# Fitting a helical minibinder to an ABM domain

The binder covers an acidic stretch of strands and loops on the target, an ABM domain-containing protein. Glutamates and an aspartate surround a small nonpolar patch of cysteine, tryptophan and isoleucine, beside a strand whose backbone is open to hydrogen bonding.

Target sequence: MYAHVNVWCLTDQGAAWKDDAACTVAAALQSQPGFRSYTLVRTGEWEVVAITVFESKAELDAALAAIAPLVREAVTPLAEGVIERRAGAVLFHVTAYMGGHEMAPQAPRTFGASRHSRDAPR

The starting design, a 66-residue minibinder with two helices joined by a loop: MSEKEALEKILKRMIRIAERLAYLKERLQRNNLTPDEIKSIVRIMRRLARRLYDLYEEYKRRRRRQ

Folding the sequences together gives this model.
């Protein structure tokens, strides 16, 4: 998995943030191959951190290129611009619906999740 | 809407632009930015400064009408 972490400076309209612009961006990302998650964190009066995760760097790069005009249009009234960009491999990623491994119905299925430990190793 | 209320709205908008300029100044001081990030922040600050100037000119025009 690979992530972009972008820090945005907000406009007045963005500081009063409603979820509708985030929904537009999220829907566009969800249509792209390899999409994993999109998270927005309000870290200050004028600041939001956007965390975008895909299965691979190549898929993330392709997705961002494909949706760039849509993102620009949806985000322009809400943000003055990106003021910091970081990117890298995801070292660890767990969601609450996975509750650790093999507990949640929506947890990623492993082949071991339906396992039979009936095979006693020697 | 009274002219006094219109002037107060312009002043509030100016103050909020000044708050964003102060925030961006603090970001520049954090010592972890690439040249491209510095350029982006400076470009945003220049645009906000122009908006602030335009609002102040509008504020002056409206005040003269009172």
């Amino acid at each position: 998995m690979y992530a972009h972490v972008n820090v945005w400076c907000l406009t007045d309209q963005g500081a009063a943030w409603k979820d509708d612009a985030a929904c537009t961006v999220a829907a566009a990302l969800q249509s792209q191959p390899g999409f994993r998650s999109y998270t927005l964190v309000r870290t200050g009066e004028w600041e939001v951190v956007a965390i975008t995760v895909f299965e691979s760097k190549a898929e993330l790069d392709a997705a961002l290129a494909a949706i760039a005009p849509l993102v620009r249009e949806a985000v322009t009234p809400l943000a003055e611009g990106v003021i910091e960009r970081r990117a890298g491999a995801v070292l660890f990623h767990v969601t609450a619906y996975m509750g650790g491994h093999e507990m949640a119905p929506q947890a990623p299925r492993t082949f071991g999740a339906s396992r039979h430990s009936r095979d006693a190793p020697r | 809407m009274s002219e006094k209320e219109a002037l107060e709205k312009i002043l509030k908008r100016m103050i909020r632009i000044a708050e964003r300029l102060a925030y961006l100044k603090e970001r520049l001081q954090r010592n972890n930015l690439t040249p491209d990030e510095i350029k982006s922040i400076v470009r945003i600050m220049r645009r906000l400064a122009r908006r602030l100037y335009d609002l102040y000119e509008e504020y002056k025009r409206r005040r003269r009408r009172q």

All structures here are predictions, and every binding outcome is inferred from them rather than measured. Each trial edits the parent, the best design so far, and is compared with it. Edited residues always belong to the binder.

## Both helices and the acidic rim

Trial 1 combines Y23W, R27Q, E37L and R47K. In the parent, Y23 hydrogen-bonds to target E47, R27 pairs with target E47 and E84, E37 with target R86, and R47 with target E80. Predicted binding is greatly reduced. Of those links, only the salt bridge to target E80 survives. The other new side chains still pack, which probably cannot replace the lost polar bonds.

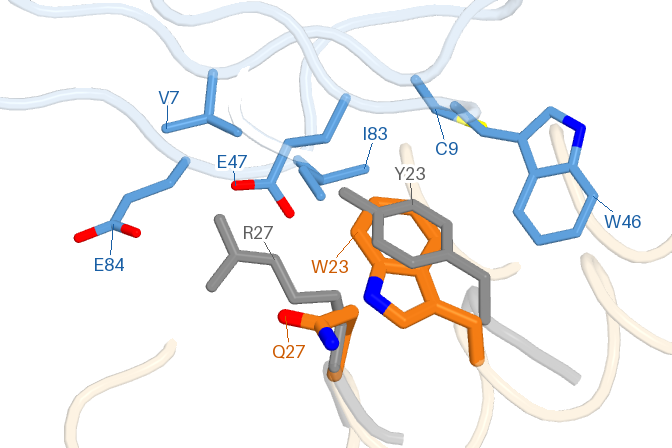
Y23W and R27Q near target W46, E47, I83 and E84, with old side chains gray, new ones orange and target residues blue. Only one of the repeated predictions is pictured each time, with dashes for its possible hydrogen bonds; the discussion ignores those that don't recur across predictions.

Trial 2 makes R16F, E37M, I44T and R51K. R16 forms salt bridges with target D12 and E45, E37 with target R86, and R51 with target E80, while I44 rests on target E80 and G81. The set is computed to be strongly unfavorable. F16 and M37 offer only packing, and K51 turns to target D12. Lost charge pairing is a plausible cause.

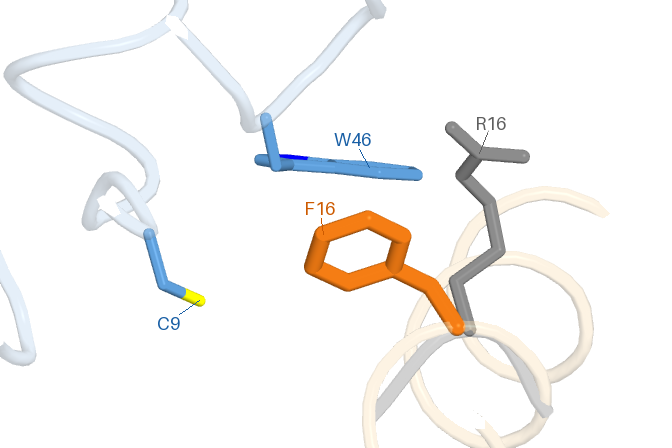
R16F beside target C9 and W46, with the old binder laid onto the new pose.

Trial 3 brings R16N, E19D, R20L and R47K. The first three positions touch target W46, and the arginines together engage target D12, E45 and E80. Predicted binding falls sharply. N16 and L20 form no salt bridges, and D19 only grazes target W46, suggesting a looser hold by the first helix.

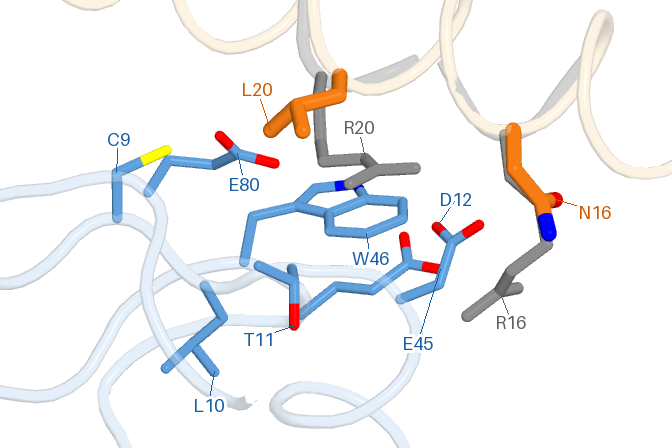
R20L and R16N among target T11, D12, E45, W46 and E80.

## The nonpolar patch and its border

Trial 4 pairs R20M with Y23F. R20 bridges target D12 and E80, while Y23 lies on target C9, W46 and I83 and bonds to target E47. Predicted binding is much reduced. F23 keeps the ring's packing but has no hydroxyl for the hydrogen bond, and M20 has no charge. Either loss may contribute.

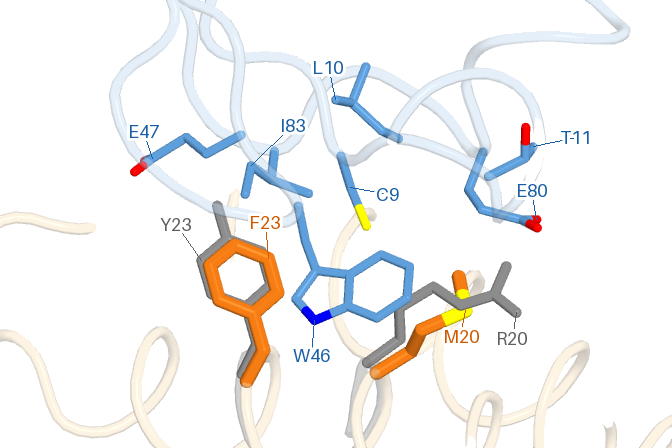
Y23F and R20M against target C9, W46, E47, E80 and I83.

Trial 5 introduces R16E, R27H, S40A and L48N. Both arginines pair with target acids, S40 bonds to the backbone of target V82, and L48 touches target E80. The computed effect is strongly unfavorable. H27 and N48 find hydrogen bonds, but both arginines' salt bridges vanish, and E16 sits near target D12, which probably repels it.

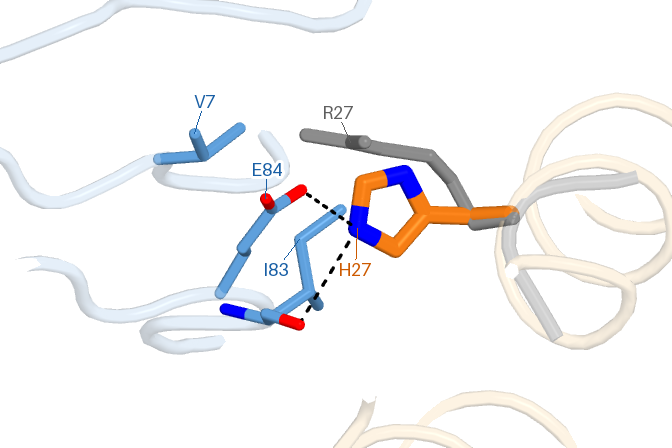
R27H near target V7, I83 and E84, with the old binder laid onto the new pose.

Trial 6 joins R20M to S40F, replacing side chains that bond to target D12 and E80 and to the target's V82 backbone, respectively. Predicted binding is reduced. M20 rests on target T11 and W46, and F40 spreads over target G81 to I83. Binder L24 and I44 each lose some packing, so the bulky ring may disturb its surroundings.

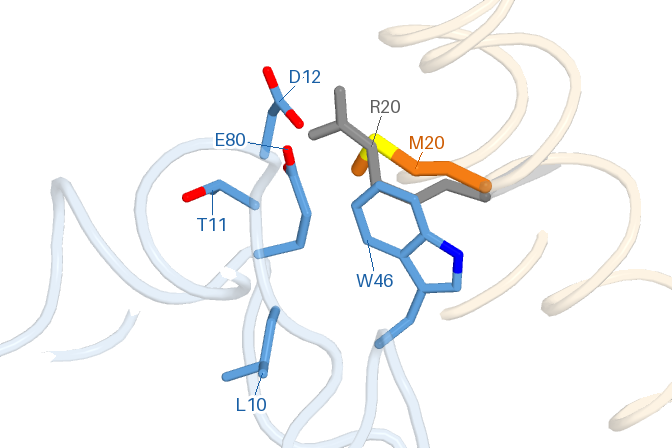
R20M beside target T11, D12, W46 and E80.

## The exposed strand and the target's D12 side

Trial 7 tests R16K and E37D. R16 pairs with target D12 and E45, while E37 bonds to target R86 and the target's R85 backbone. Predicted binding is essentially unchanged, and the parent stays. D37 keeps both bonds despite lying near target E84. K16 retains packing without salt bridges, hinting that those bridges are not indispensable.

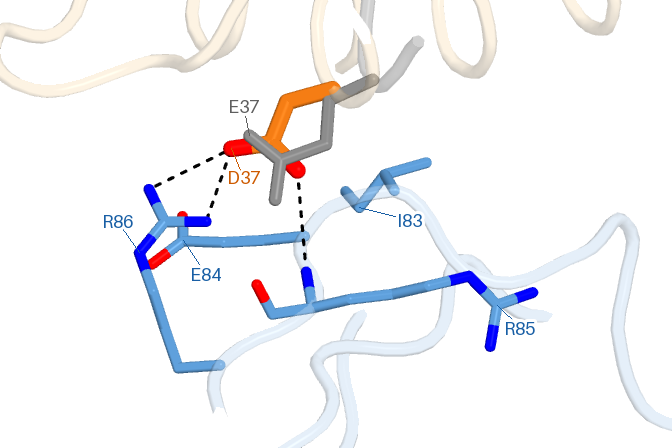
E37D alongside target I83, E84, R85 and R86.

Trial 8 makes R16Q, L33I, E37F and I44M. R16 and E37 hold the salt bridges just described, L33 brushes target I83 and E84, and I44 covers target E80 and G81. Predicted binding drops steeply. The binder can no longer be placed reliably, so contacts cannot explain the result.

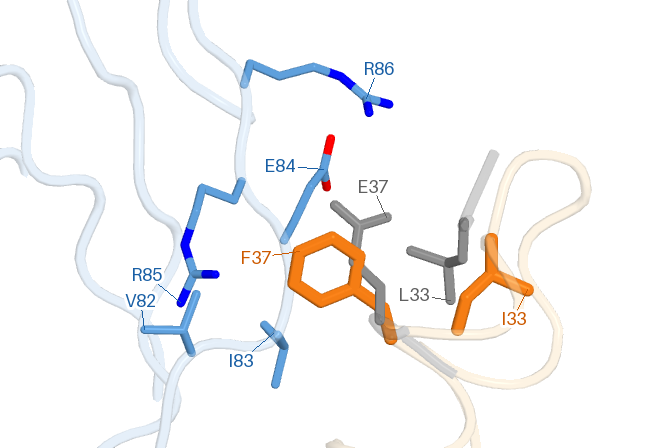
E37F and L33I by the target strand from V82 to R86.

Trial 9 combines K9A, at a position with no lasting target contact, and R20K, which replaces the arginine between target D12 and E80. The pair is computed to be unfavorable. K20 keeps both salt bridges but shifts its packing from target T11 to target C9, which binder Y23 stops touching. Shape may matter more than charge here, though K9A could also contribute.

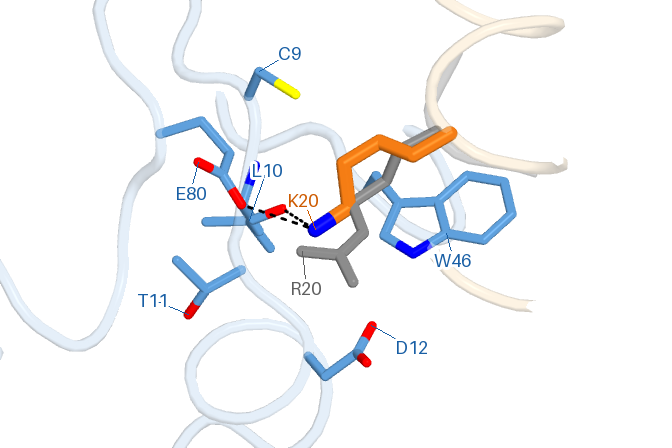
R20K among target C9, L10, T11, D12, W46 and E80.

## Around the target's W46 loop

Trial 10 brings E19R, L24Y, L33F and R47K. E19 touches target W46, L24 sits on target C9 and I83, L33 skims the strand, and R47 holds target E80. Predicted binding is greatly reduced, and no dependable arrangement emerges. Crowding by the new rings is possible but remains a guess.

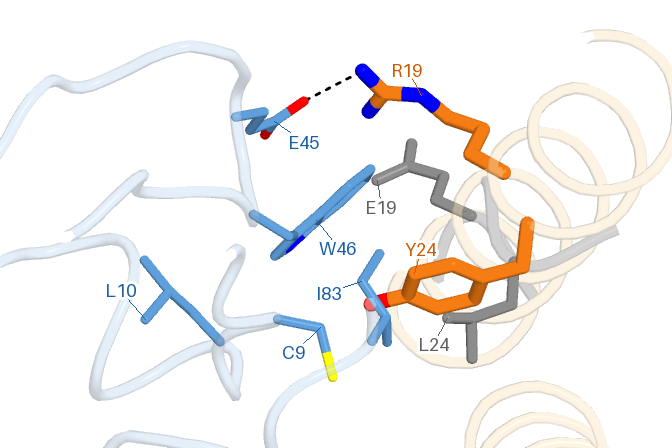
L24Y and E19R near target C9, E45, W46 and I83.

Trial 11 makes Y23H and R51I. Y23 covers the nonpolar patch and bonds to target E47, and R51 pairs with target E80. These edits are computed to be highly unfavorable. The binder's position becomes uncertain, perhaps because a smaller ring and a lost charge weaken both helices' hold at once.

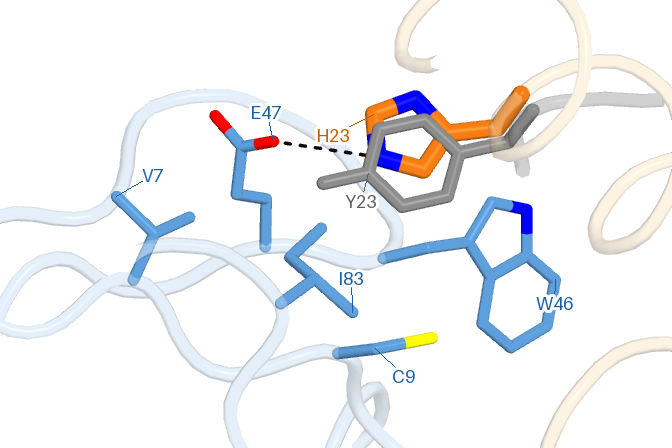
Y23H beside target C9, W46, E47 and I83.

Trial 12 pairs R16N with I41A. R16 reaches target D12, E45 and W46, and I41 leans on target I83. Predicted binding is reduced. N16 hydrogen-bonds to target D12 and still touches target W46, whereas A41 loses steady contact. Since trial 7 tolerates losing the salt bridges at position 16, the missing isoleucine is a reasonable suspect.

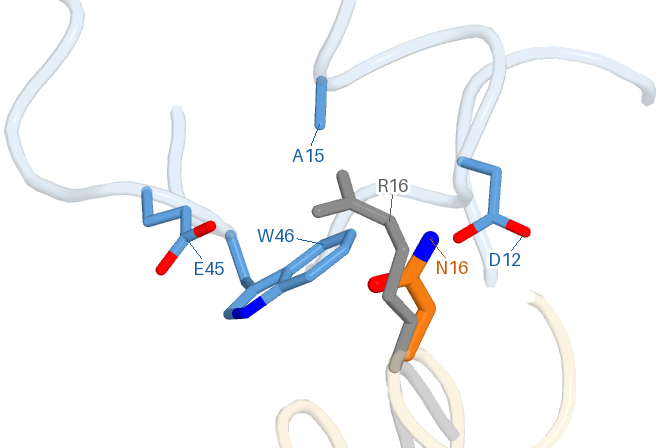
R16N near target D12, A15, E45 and W46.

Trial 13 introduces R16D and E19I. Both old residues touch target W46, with R16 paired to target D12 and E45, and E19 close to the latter's like charge. The change is computed to be very unfavorable. No trustworthy placement results, although an aspartate facing these acids would be expected to repel them.

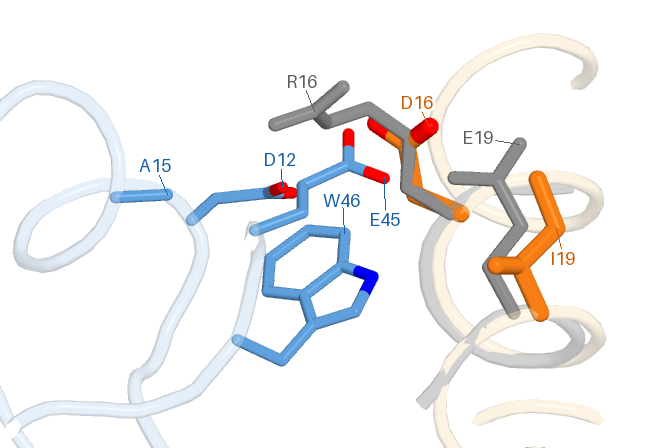
R16D and E19I near target D12, E45 and W46, with the variant laid onto the parent's pose.

## From the target's T11 across to its R86

Trial 14 combines R20I, E26N, E37D and R50Q. R20 lies on target T11 and W46 and bridges target D12 and E80, while E37 bonds to target R85 and R86. E26 and R50 have no regular target partner. Predicted binding is improved, and all four edits pass into the new parent.

I20 keeps the packing without the salt bridges, and D37 preserves the bonds to the strand. A compact, branched side chain may suit position 20, where leucine, methionine and lysine appear only in variants predicted to bind less well. Each comes with other edits, however, so isoleucine cannot be given the credit alone.

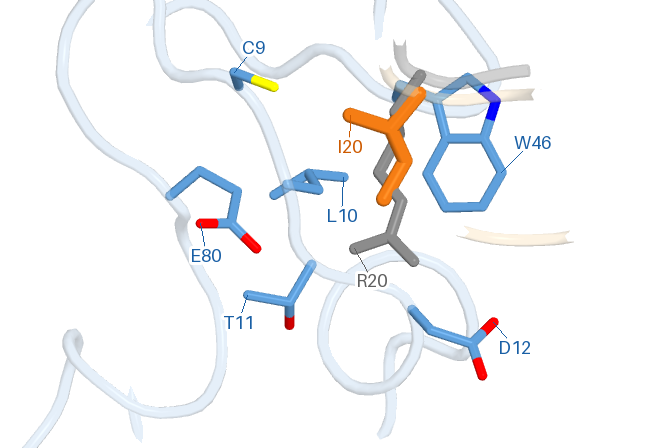
R20I beside target T11, D12, W46 and E80.

Trial 15 makes D37E and I41F. D37 bonds to target R85 and R86, and I41 contacts target I83. There is a large reduction in predicted binding, and the docking is unresolved. Because the starting design accommodates glutamate at position 37, the bulk of phenylalanine is the likelier cause.

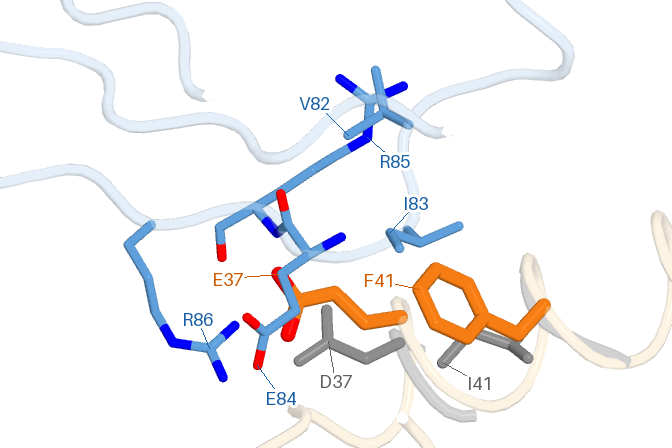
D37E and I41F by target V82 to R86, with the variant laid onto the parent's pose.

## The binder's loop and the margins

Trial 16 tests R30K in the loop and V42N in the second helix, where neither old residue touches the target consistently. The pair is computed to be favorable, and both edits are carried forward. K30 forms a salt bridge with target E84, while N42 stays out of steady contact. The added charge pair is a plausible reason, though it is not tested alone.

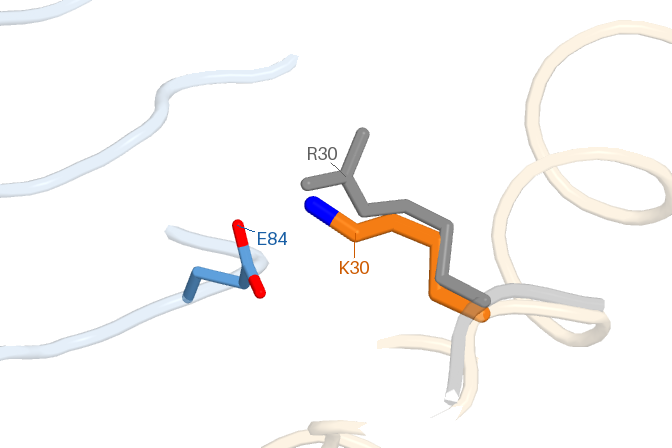
R30K next to target E84.

Trial 17 makes L21I and R46D, at two more positions lacking a stable target contact. Predicted binding is about the same, so the parent is kept. Neither new residue engages the target, which fits the neutral result.

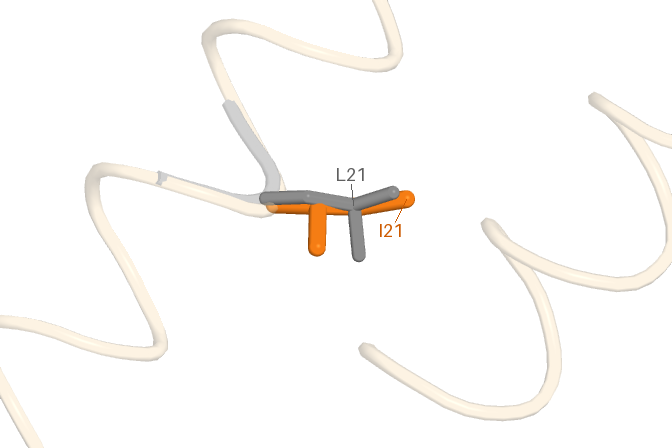
L21I, with no target residue close enough to be drawn.

## The interface as a whole

The best design comes from trial 16 and carries R20I, E26N, R30K, E37D, V42N and R50Q. Its predicted binding is improved over the start, and its interface is modelled with confidence.

Final sequence: MSEKEALEKILKRMIRIAEILAYLKNRLQKNNLTPDDIKSINRIMRRLAQRLYDLYEEYKRRRRRQ

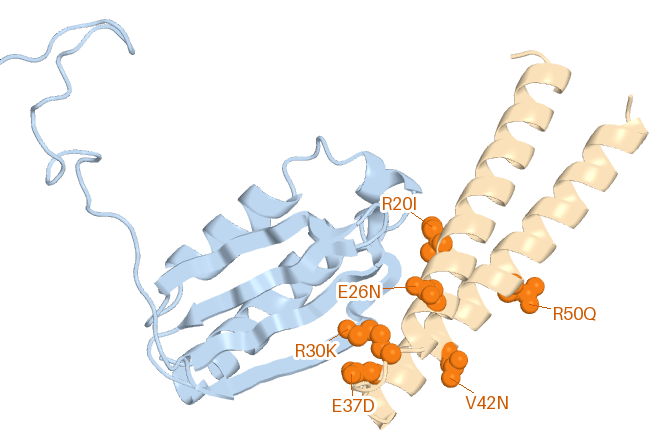
The final complex, with the target pale blue, the binder pale orange and side chains that differ from the start as orange spheres.

The predictions favor a snug nonpolar center ringed by positive charge, although grouped edits leave individual preferences tentative. In the center, binder Y23 supplies a ring for the patch and a hydroxyl for target E47. Medium aliphatic side chains fill in around it: binder I20 on target T11 and W46, binder L24 and I41 on target I83, and binder I44 and L48 on target E80.

Around the rim, the favored design sets binder R16 against target D12 and E45, binder R27 against target E47 and E84, binder K30 against target E84, and binder R47 and R51 against target E80. Binder position 37 instead calls for an acid, to meet target R86 and the target's R85 backbone. The predictions argue against acids at binder position 16, nonpolar replacements at 37, replacing Y23 or R27, shrinking I41, and adding bulky rings at binder positions 24, 33, 40 or 41.